Redesigning a minibinder for a betaproteobacterial LD-carboxypeptidase

The starting design is a helical minibinder of 86 residues: MTDFQILQYIVMVKQKLFRTARKFLNENPKDNKKARRLYRKKAEEILAEAEEELREAGVSPEEIAEVIETLREAVEALLEWMREQA

Its target is an LD-carboxypeptidase from Betaproteobacteria: MPLDKRHFMTLSVSGLSLAACAQLPERALSVQPWWSTTWAPLQPGDVIDVIAPSSPPDDPPATIAAIQAYFARTDLKVRIPKGLIAPTRPLSAANTAERRVAFIEQALHSDAKAIWAILGGGWGSELMPLLRRMRKPARPKPVIGYSDVTALHIFFNHVWGWPTLHGIELGANGDIGNGWNRNPIDETLIVLRGKTPTLTYPLTALNAVATQAEVRDGLRVVGGNSLLLSAMKGSVNFTSDTTHAVLFIESIANGPGEVSRLLDGFLYSPLVRQASAVMFGDFIHVGGRPNPPQEQAQFDFIQRRFAALLEPGGMPVLRAENLFGHGPVNRPLPLNTPARLTLGAAPSLTARSGSE

In silico complex, binder last:
């Protein structure tokens, strides 16, 4: 059957183009100069040290017991230092800044194979001067968290050049491992055990640049919570060169009006303007409740306006639908590892896990 | 406190208010009015603690009033959300 050129193009788009994109060589991810900075995969009997860089859980004894019960059902060991949680006031950090950093440094130099935050919240950014004084260990360890733990990701990714893992904290969203309709702690452990050496996530294109078929290789994902990124952008100790970055941004507790102003501040910053792409996570206004439809439409409009304004500069802007941040699902996202962005009709992000 | 620290403090308190609202709903699944009454009482305690902590940190009375107003708006939004769960 001879195909009309018009019908031939339809067939090429639907079948052959997608198959060819799906077979793009993974070798490009493994040849990055900084790739040698990896973690050993978790093995049976390995220890995970818990840190408290930010706020305390609402009920620390119950949270600690739940974490211990979860890991008792695994072949891993969890270690929660005595005195880790000792707030000085009802709404203060989990501990003094000095103590919070001392526990982090202890974990960095211990026999632990992973370091996992108990919770985000607040006060993590004030650790930055103390973090810079820590003694750097010879080998990297995965540091897991999100939200206010973005402050630690900034430090480890930018100052030490380490990969880290955006992932749910052990005390987040109530019962450990049983967030909304997923079990993100189990998924994060699968990644840390080296069972998922690359992760691929579907994306939604928000502008025309992102819809054009292209592969952008040699990238790395950096970023996190919008408030921490906004407060720390332009610091000499923060991501000052994003030319090879997929800049990841998620938001909590800000309504559409506040988010609009926040994104206007990012729009003209070097952080965004030098990036290779922008990827939005979840934008959630009030806690963990779903945004009302009208607010969700406003967030979508604001994100698409941001994307349109970056289009003349050739910036692809994308959204990870219900994958990363304070929504009902929060999947593991490797930060500062080799990554590839595939643009087109079905965009995706592929990232090395950091565990090898 | 810097402007960033105050903003982050507001976010932290809003998240605590949400977790509190959820806790009282979960503990009172058949008595929404009781859940909302208990939540409002606890929320006022949280706001009083926030006001005192901001004062001790040297935040001006005018700025404290603006912060507390913002937090009260979140309390009312969460009360409405709790009603919708009935």
């Amino acid at each position: 059957m001879p195909l009309d050129k018009r019908h031939f193009m339809t067939l090429s788009v639907s079948g052959l183009s997608l198959a060819a994109c799906a077979q793009l060589p993974e070798r490009a991810l493994s040849v990055q100069p900084w790739w040698s900075t990896t973690w050993a995969p978790l093995q049976p009997g390995d220890v995970i040290d818990v840190i408290a860089p930010s706020s305390p859980p609402d009920d620390p004894p119950a949270t600690i017991a739940a974490i211990q019960a979860y890991f008792a059902r695994t072949d891993l060991k969890v270690r929660i230092p005595k005195g880790l949680i000792a707030p000085t006031r009802p709404l203060s950090a989990a501990n003094t800044a000095e103590r919070r950093v001392a526990f982090i440094e202890q974990a960095l130099h211990s026999d632990a194979k992973a370091i996992w935050a108990i919770l985000g919240g607040g006060w993590g950014s004030e650790l930055m001067p103390l973090l810079r004084r820590m003694r750097k260990p010879a080998r990297p360890k995965p540091v897991i968290g999100y939200s206010d733990v973005t402050a630690l990701h900034i430090f480890f990714n930018h100052v030490w050049g380490w990969p880290t893992l955006h992932g749910i904290e052990l005390g987040a969203n109530g019962d450990i491992g049983n967030g909304w309709n997923r079990n993100p702690i189990d998924e994060t452990l699968i990644v840390l055990r080296g069972k998922t050496p690359t992760l691929t996530y579907p994306l939604t294109a928000l502008n025309a640049v992102a819809t054009q078929a292209e592969v952008r290789d040699g990238l790395r994902v950096v970023g996190g919570n919008s408030l921490l990124l906004s407060a720390m952008k332009g610091s000499v100790n923060f991501t000052s060169d994003t030319t090879h970055a997929v800049l990841f941004i998620e938001s909590i507790a800000n309504g559409p009006g506040e988010v609009s102003r926040l994104l206007d501040g990012f729009l003209y910053s070097p952080l965004v303007r030098q990036a290779s792409a922008v990827m939005f996570g979840d934008f959630i206004h009030v806690g963990g409740r779903p945004n009302p439809p009208q607010e969700q439409a406003q967030f979508d409009f604001i994100q698409r306006r941001f994307a349109a304004l970056l289009e003349p500069g050739g910036m692809p802007v994308l959204r990870a639908e219900n994958l990363f941040g304070h929504g009902p699902v929060n999947r593991p996202l490797p930060l500062n590892t080799p990554a590839r962005l595939t643009l087109g009709a079905a965009p995706s992000l592929t990232a090395r896990s950091g565990s090898e | 406190m810097t402007d960033f620290q105050i903003l982050q403090y507001i976010v932290m308190v809003k998240q605590k208010l949400f977790r509190t609202a959820r806790k009282f709903l979960n503990e009172n699944p058949k008595d929404n009015k009781k859940a909302r009454r208990l939540y409002r009482k606890k929320a006022e305690e949280i706001l009083a603690e926030a006001e005192e902590e901001l004062r001790e940190a040297g935040v001006s009375p005018e700025e404290i009033a603006e912060v507390i107003e913002t937090l009260r708006e979140a309390v009312e939004a969460l009360l409405e959300w709790m009603r919708e769960q009935a």

All structures and binding outcomes here are computed predictions, and none has been measured in an experiment.

The binder's first helix makes most of the interface. Its F4 rests on target L227 and A231, its Q8 hydrogen-bonds to target D148, and its Y9 and M12 lie against target L91 and W123. Further along, binder V11, K14, Q15 and F18 meet the target loops bearing I252, A253 and G287, while binder K16 and R19 form salt bridges with target D58. The second helix lies along target residues R89 to L91, and the third reaches target V286 and R289. Each step makes replacements in the best binder so far, called the reference.

Is the Q8H+A50M variant predicted to bind more strongly than the starting design? No, far more weakly, and it is dropped. Binder Q8 sits against target G122 and bonds to D148, while binder A50, on the second helix, only grazes target L91. A rigid histidine ring or a longer methionine may fit poorly, but the variant has no reliable modelled position to show which.

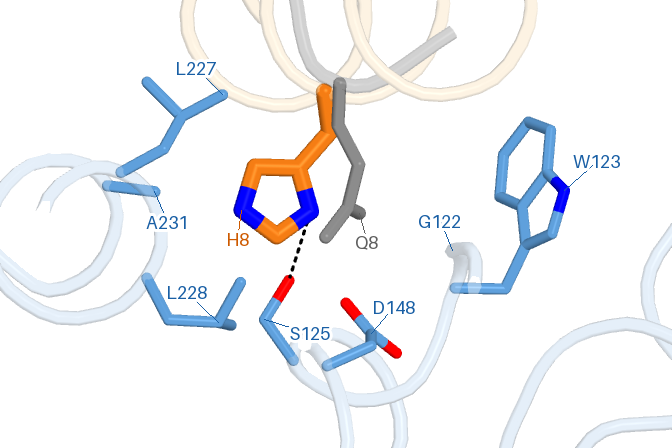
Q8H near target G122, D148 and L227, with the old side chain in gray, the new one in orange and target residues in blue. Throughout, dashed lines are the polar contacts of just the one model drawn; the discussion ignores those that don't recur across predictions.

How does Q8L+F24Y affect the predicted favourability of binding? It goes up, and this variant becomes the reference. Leucine at binder position 8 gives up the contacts with target G122 and D148 and settles against target L227, which suggests that hydrophobic packing serves better here than a hydrogen bond. Binder position 24 has no lasting target contact before or after, so leucine is the likelier cause, though it is not tested alone. Elsewhere, binder E53 gains a salt bridge with target R89, and binder Y9 leaves target L91.

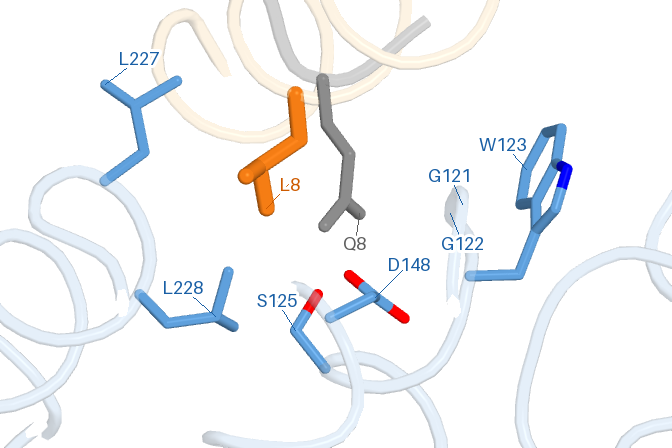
Q8L with target G122, D148, L227 and L228.

Is R19K+R22Y likely to strengthen binding? No, it probably weakens it greatly, so the reference stays. Binder R19 pairs with target D58, and binder R22, one turn along the first helix, brushes target N173, D175, W180 and G288. Lysine keeps the charge but has less reach, while tyrosine exchanges a flexible, charged chain for a bulky ring. Either could be costly, and the variant cannot be placed reliably enough to tell.

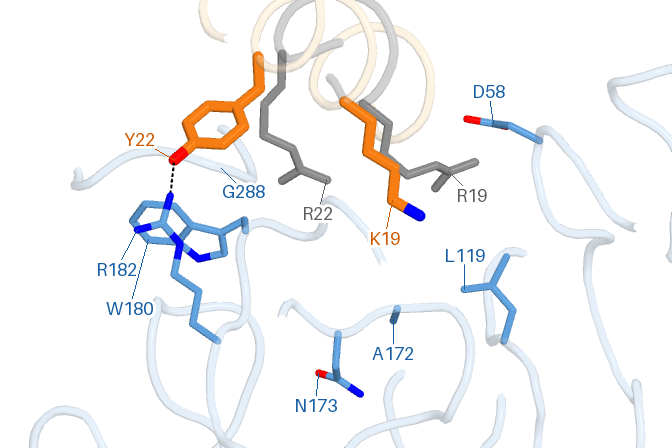
R19K+R22Y with target D58, N173, W180 and G288.

Is L7F+R22Y+L78F expected to be a stronger binder than the reference? No, a much weaker one, and it is discarded. Binder L7 lightly touches target L227, and binder L78, on the third helix, rests on target V286. Three new aromatic rings may crowd the interface, although the resulting arrangement is uncertain. R22Y has now appeared in two large setbacks, making it a suspect without proving it responsible.

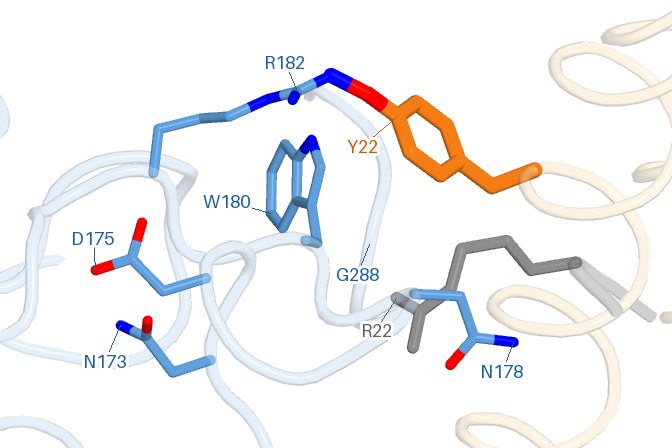
R22Y among target N173, D175, N178 and W180.

What does F18Q+W81E do to the computed favourability of binding? It lowers it, and the reference is kept. Binder F18 lies against target G287; glutamine instead hydrogen-bonds to that residue's backbone and touches target V286. At binder position 81, glutamate keeps tryptophan's contact with target R289 and adds a salt bridge. The new polar bonds apparently fail to repay the loss of two aromatic surfaces, perhaps because polar groups must shed water to form them.

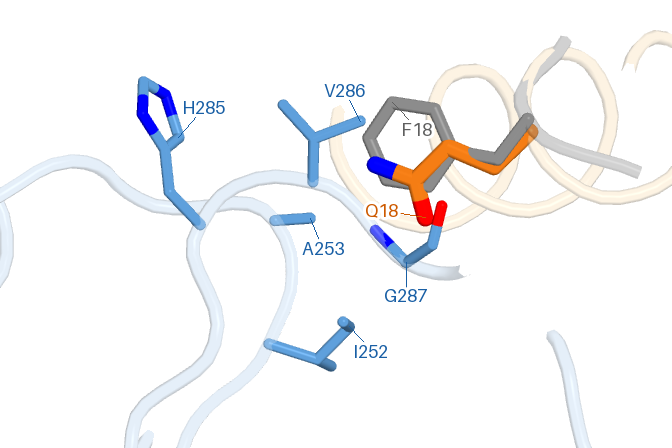
F18Q beside target I252, V286 and G287.

Is R22K+E56D likely to tighten binding? No, it probably loosens it, and neither replacement is retained. Lysine at binder position 22 turns arginine's glancing contacts into a hydrogen bond with the backbone of target N173. On the second helix, however, the shorter aspartate loses the salt bridge that binder E56 makes with target R89, and binder E53 stops resting on that arginine. The poorer hold on target R89 may outweigh the new bond.

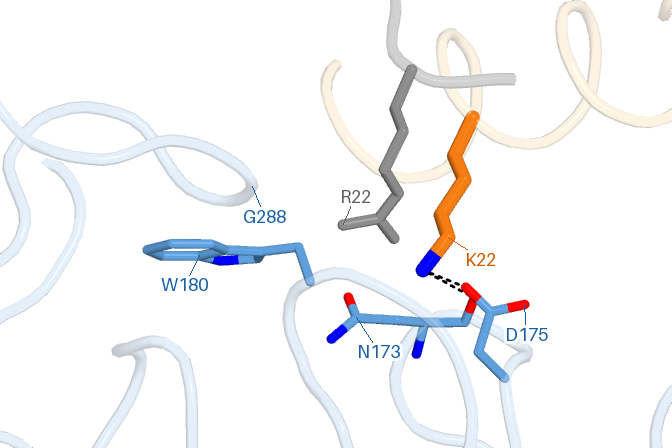
R22K with target N173, D175, W180 and G288.

Is the D3E+L7K+N26K variant modelled as a stronger binder than the reference? Yes, stronger, and all three replacements are carried forward. Lysine at binder position 7 lies against target L227, which leucine only skims. Its long hydrocarbon stem can plausibly cover that surface while its charged tip stays in water. Binder position 3 still makes no regular contact, and position 26 shifts its faint touch from target D175 to N178. Position 7 offers the clearest explanation, but the credit cannot be separated.

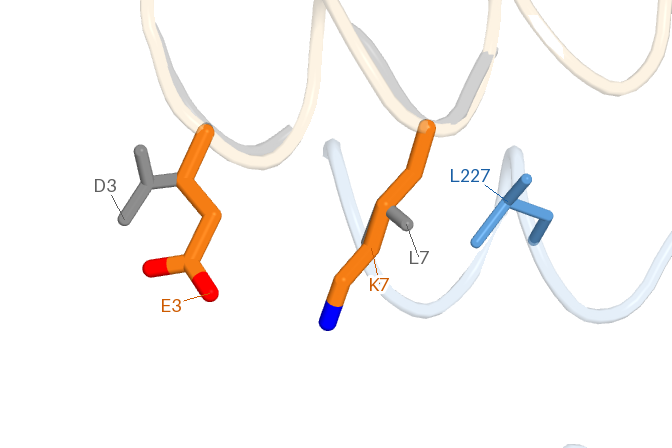
L7K and D3E, shown with target L227.

How is the predicted favourability of binding affected by F4L+Q15E? It rises, giving a new reference. Leucine at binder position 4 keeps phenylalanine's contact with target A231. Glutamate at binder position 15 stays against target I252 and adds a hydrogen bond to target S147, whose hydroxyl is a natural partner for a carboxylate. Binder F18 also gains target W180, and binder R19 and K23 reach target N178. The benefit may come from the new bond, from this wider seating of the helix, or from both.

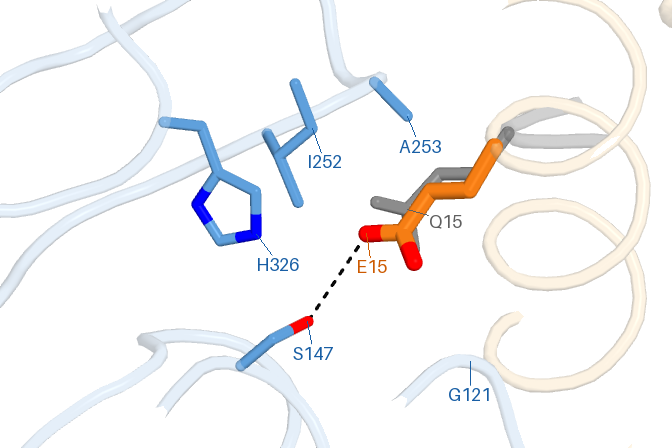
Q15E with target S147, I252 and H326.

Is L8H+E15Y likely to strengthen binding? No, a large weakening is predicted, and the reference holds. The step removes both the leucine that meets target L227 and the glutamate that bonds to target S147. No dependable arrangement emerges, so the new contacts are unknown. Both variants with histidine at binder position 8 fare badly, hinting that a polar ring is unsuitable there, though each carries a second replacement.

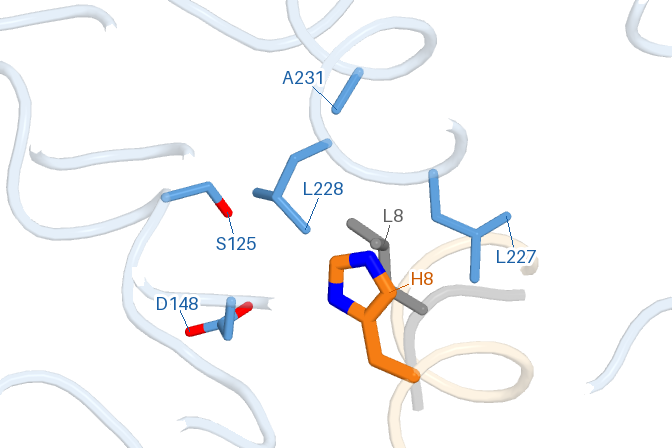
L8H near target D148, L227 and L228.

Is E49S+L78M predicted to bind more strongly than the reference? No, about equally, so it is not adopted. Serine at binder position 49 touches target P90 and L91 just as glutamate does, suggesting that this contact needs no charge. Methionine at binder position 78 only grazes target V286 and G287, where leucine sits firmly on V286, and binder F18 loses target I252. Both replacements seem tolerated, unless their effects cancel.

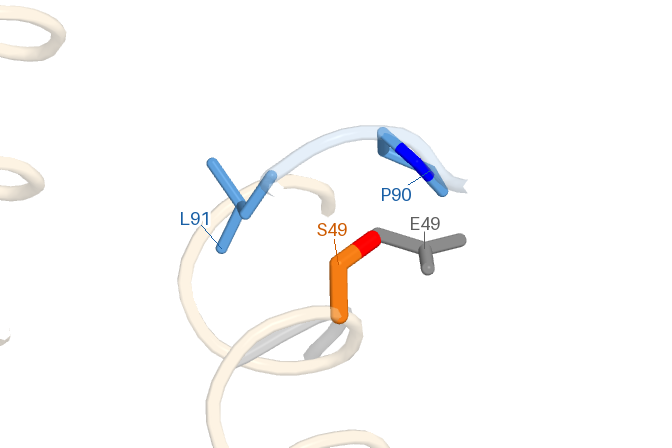
E49S beside target P90 and L91.

What happens to the modelled favourability of binding with E15V+R19T? It falls, and the reference is unchanged. Valine at binder position 15 still meets target I252 but cannot hydrogen-bond to target S147. The short, neutral threonine at binder position 19 loses the salt bridge to target D58 and the contact with L119, and scarcely reaches N178. Binder F18 also leaves target W180. Removing two polar anchors from the first helix plausibly explains the decline.

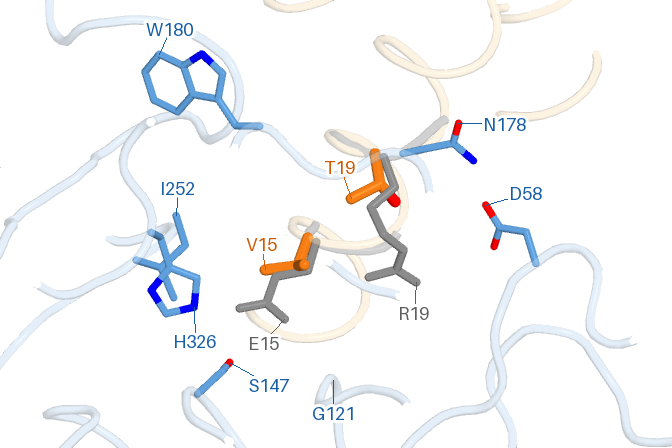
E15V+R19T with target D58, S147, N178 and I252.

Is A50Y+A77R likely to improve binding? No, it probably weakens it, and the pair is set aside. Both binder alanines make only faint contact, with target L91 and R289 respectively. The tyrosine now presses on target L91, and the arginine hydrogen-bonds to target H285 and the V286 backbone and pairs with E295. Yet the whole binder shifts: its E15 and F18 turn to target R289, while its M12, K16 and F18 lose target G122, L91 and I252 respectively. The larger side chains may lever the first helix out of its seat.

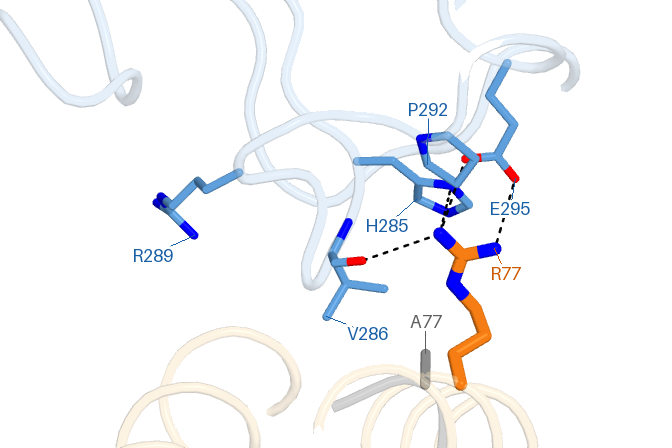
A77R with target H285, V286, R289 and E295.

Is the L4Q+R19K variant expected to bind more strongly than the reference? No, far more weakly, and the reference stands. Glutamine at binder position 4 still touches target A231, but brings a polar amide to a nonpolar spot. Lysine at binder position 19 hardly reaches target D58 and loses arginine's contacts with target L119 and N178. Binder F18 also parts from target W180 and I252, and binder R22 loses its bond to the backbone of target G179. Every variant lacking R19 fares worse, which suggests that arginine's reach and broad charged tip matter, although it is never replaced alone.

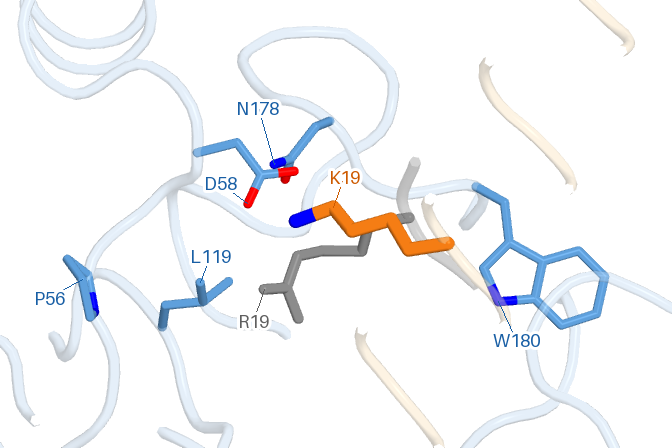
R19K with target D58, L119, N178 and W180.

The best design overall carries D3E+F4L+L7K+Q8L+Q15E+F24Y+N26K. It is predicted to bind far better than the starting design, and its interface is modelled with confidence.

Its sequence is: MTELQIKLYIVMVKEKLFRTARKYLKENPKDNKKARRLYRKKAEEILAEAEEELREAGVSPEEIAEVIETLREAVEALLEWMREQA

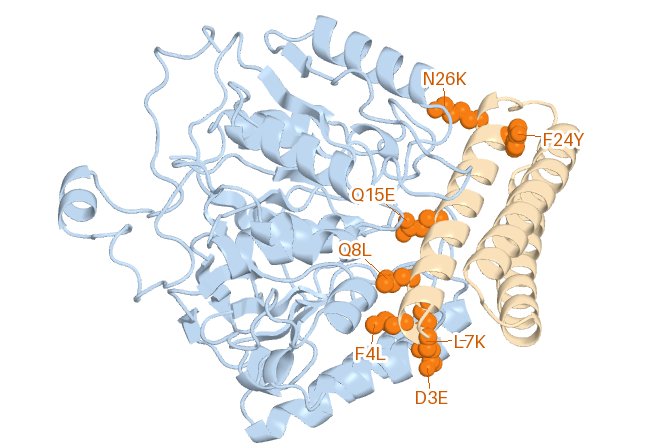
The whole final complex, with the target in pale blue, the binder in pale orange and the side chains that differ from the start as orange spheres.

For this target, the predictions favour a binder whose first helix carries the interface. Near its start, they favour hydrocarbon against target L227 and A231, supplied by binder L4, L8, V11 and the stem of K7, with binder Y9 and M12 covering target W123. Further along, they favour a hydrogen-bond acceptor such as binder E15 for target S147, an aromatic F18 among target W180, I252 and V286, and the long positive chains of binder K16 and R19 at target D58. Support comes from binder E53 and E56, acids long enough to reach target R89, and from binder L78 and W81 against target V286 and R289.

Because replacements always come in groups, the cautions are inferences. The predictions disfavour histidine at binder position 8, tyrosine at 22, anything shorter than arginine at 19, a shortened acid at 56, and polar residues in place of both aromatics at 18 and 81. They also disfavour adding bulk at binder positions 50 and 77 together, where new contacts come with a displaced first helix.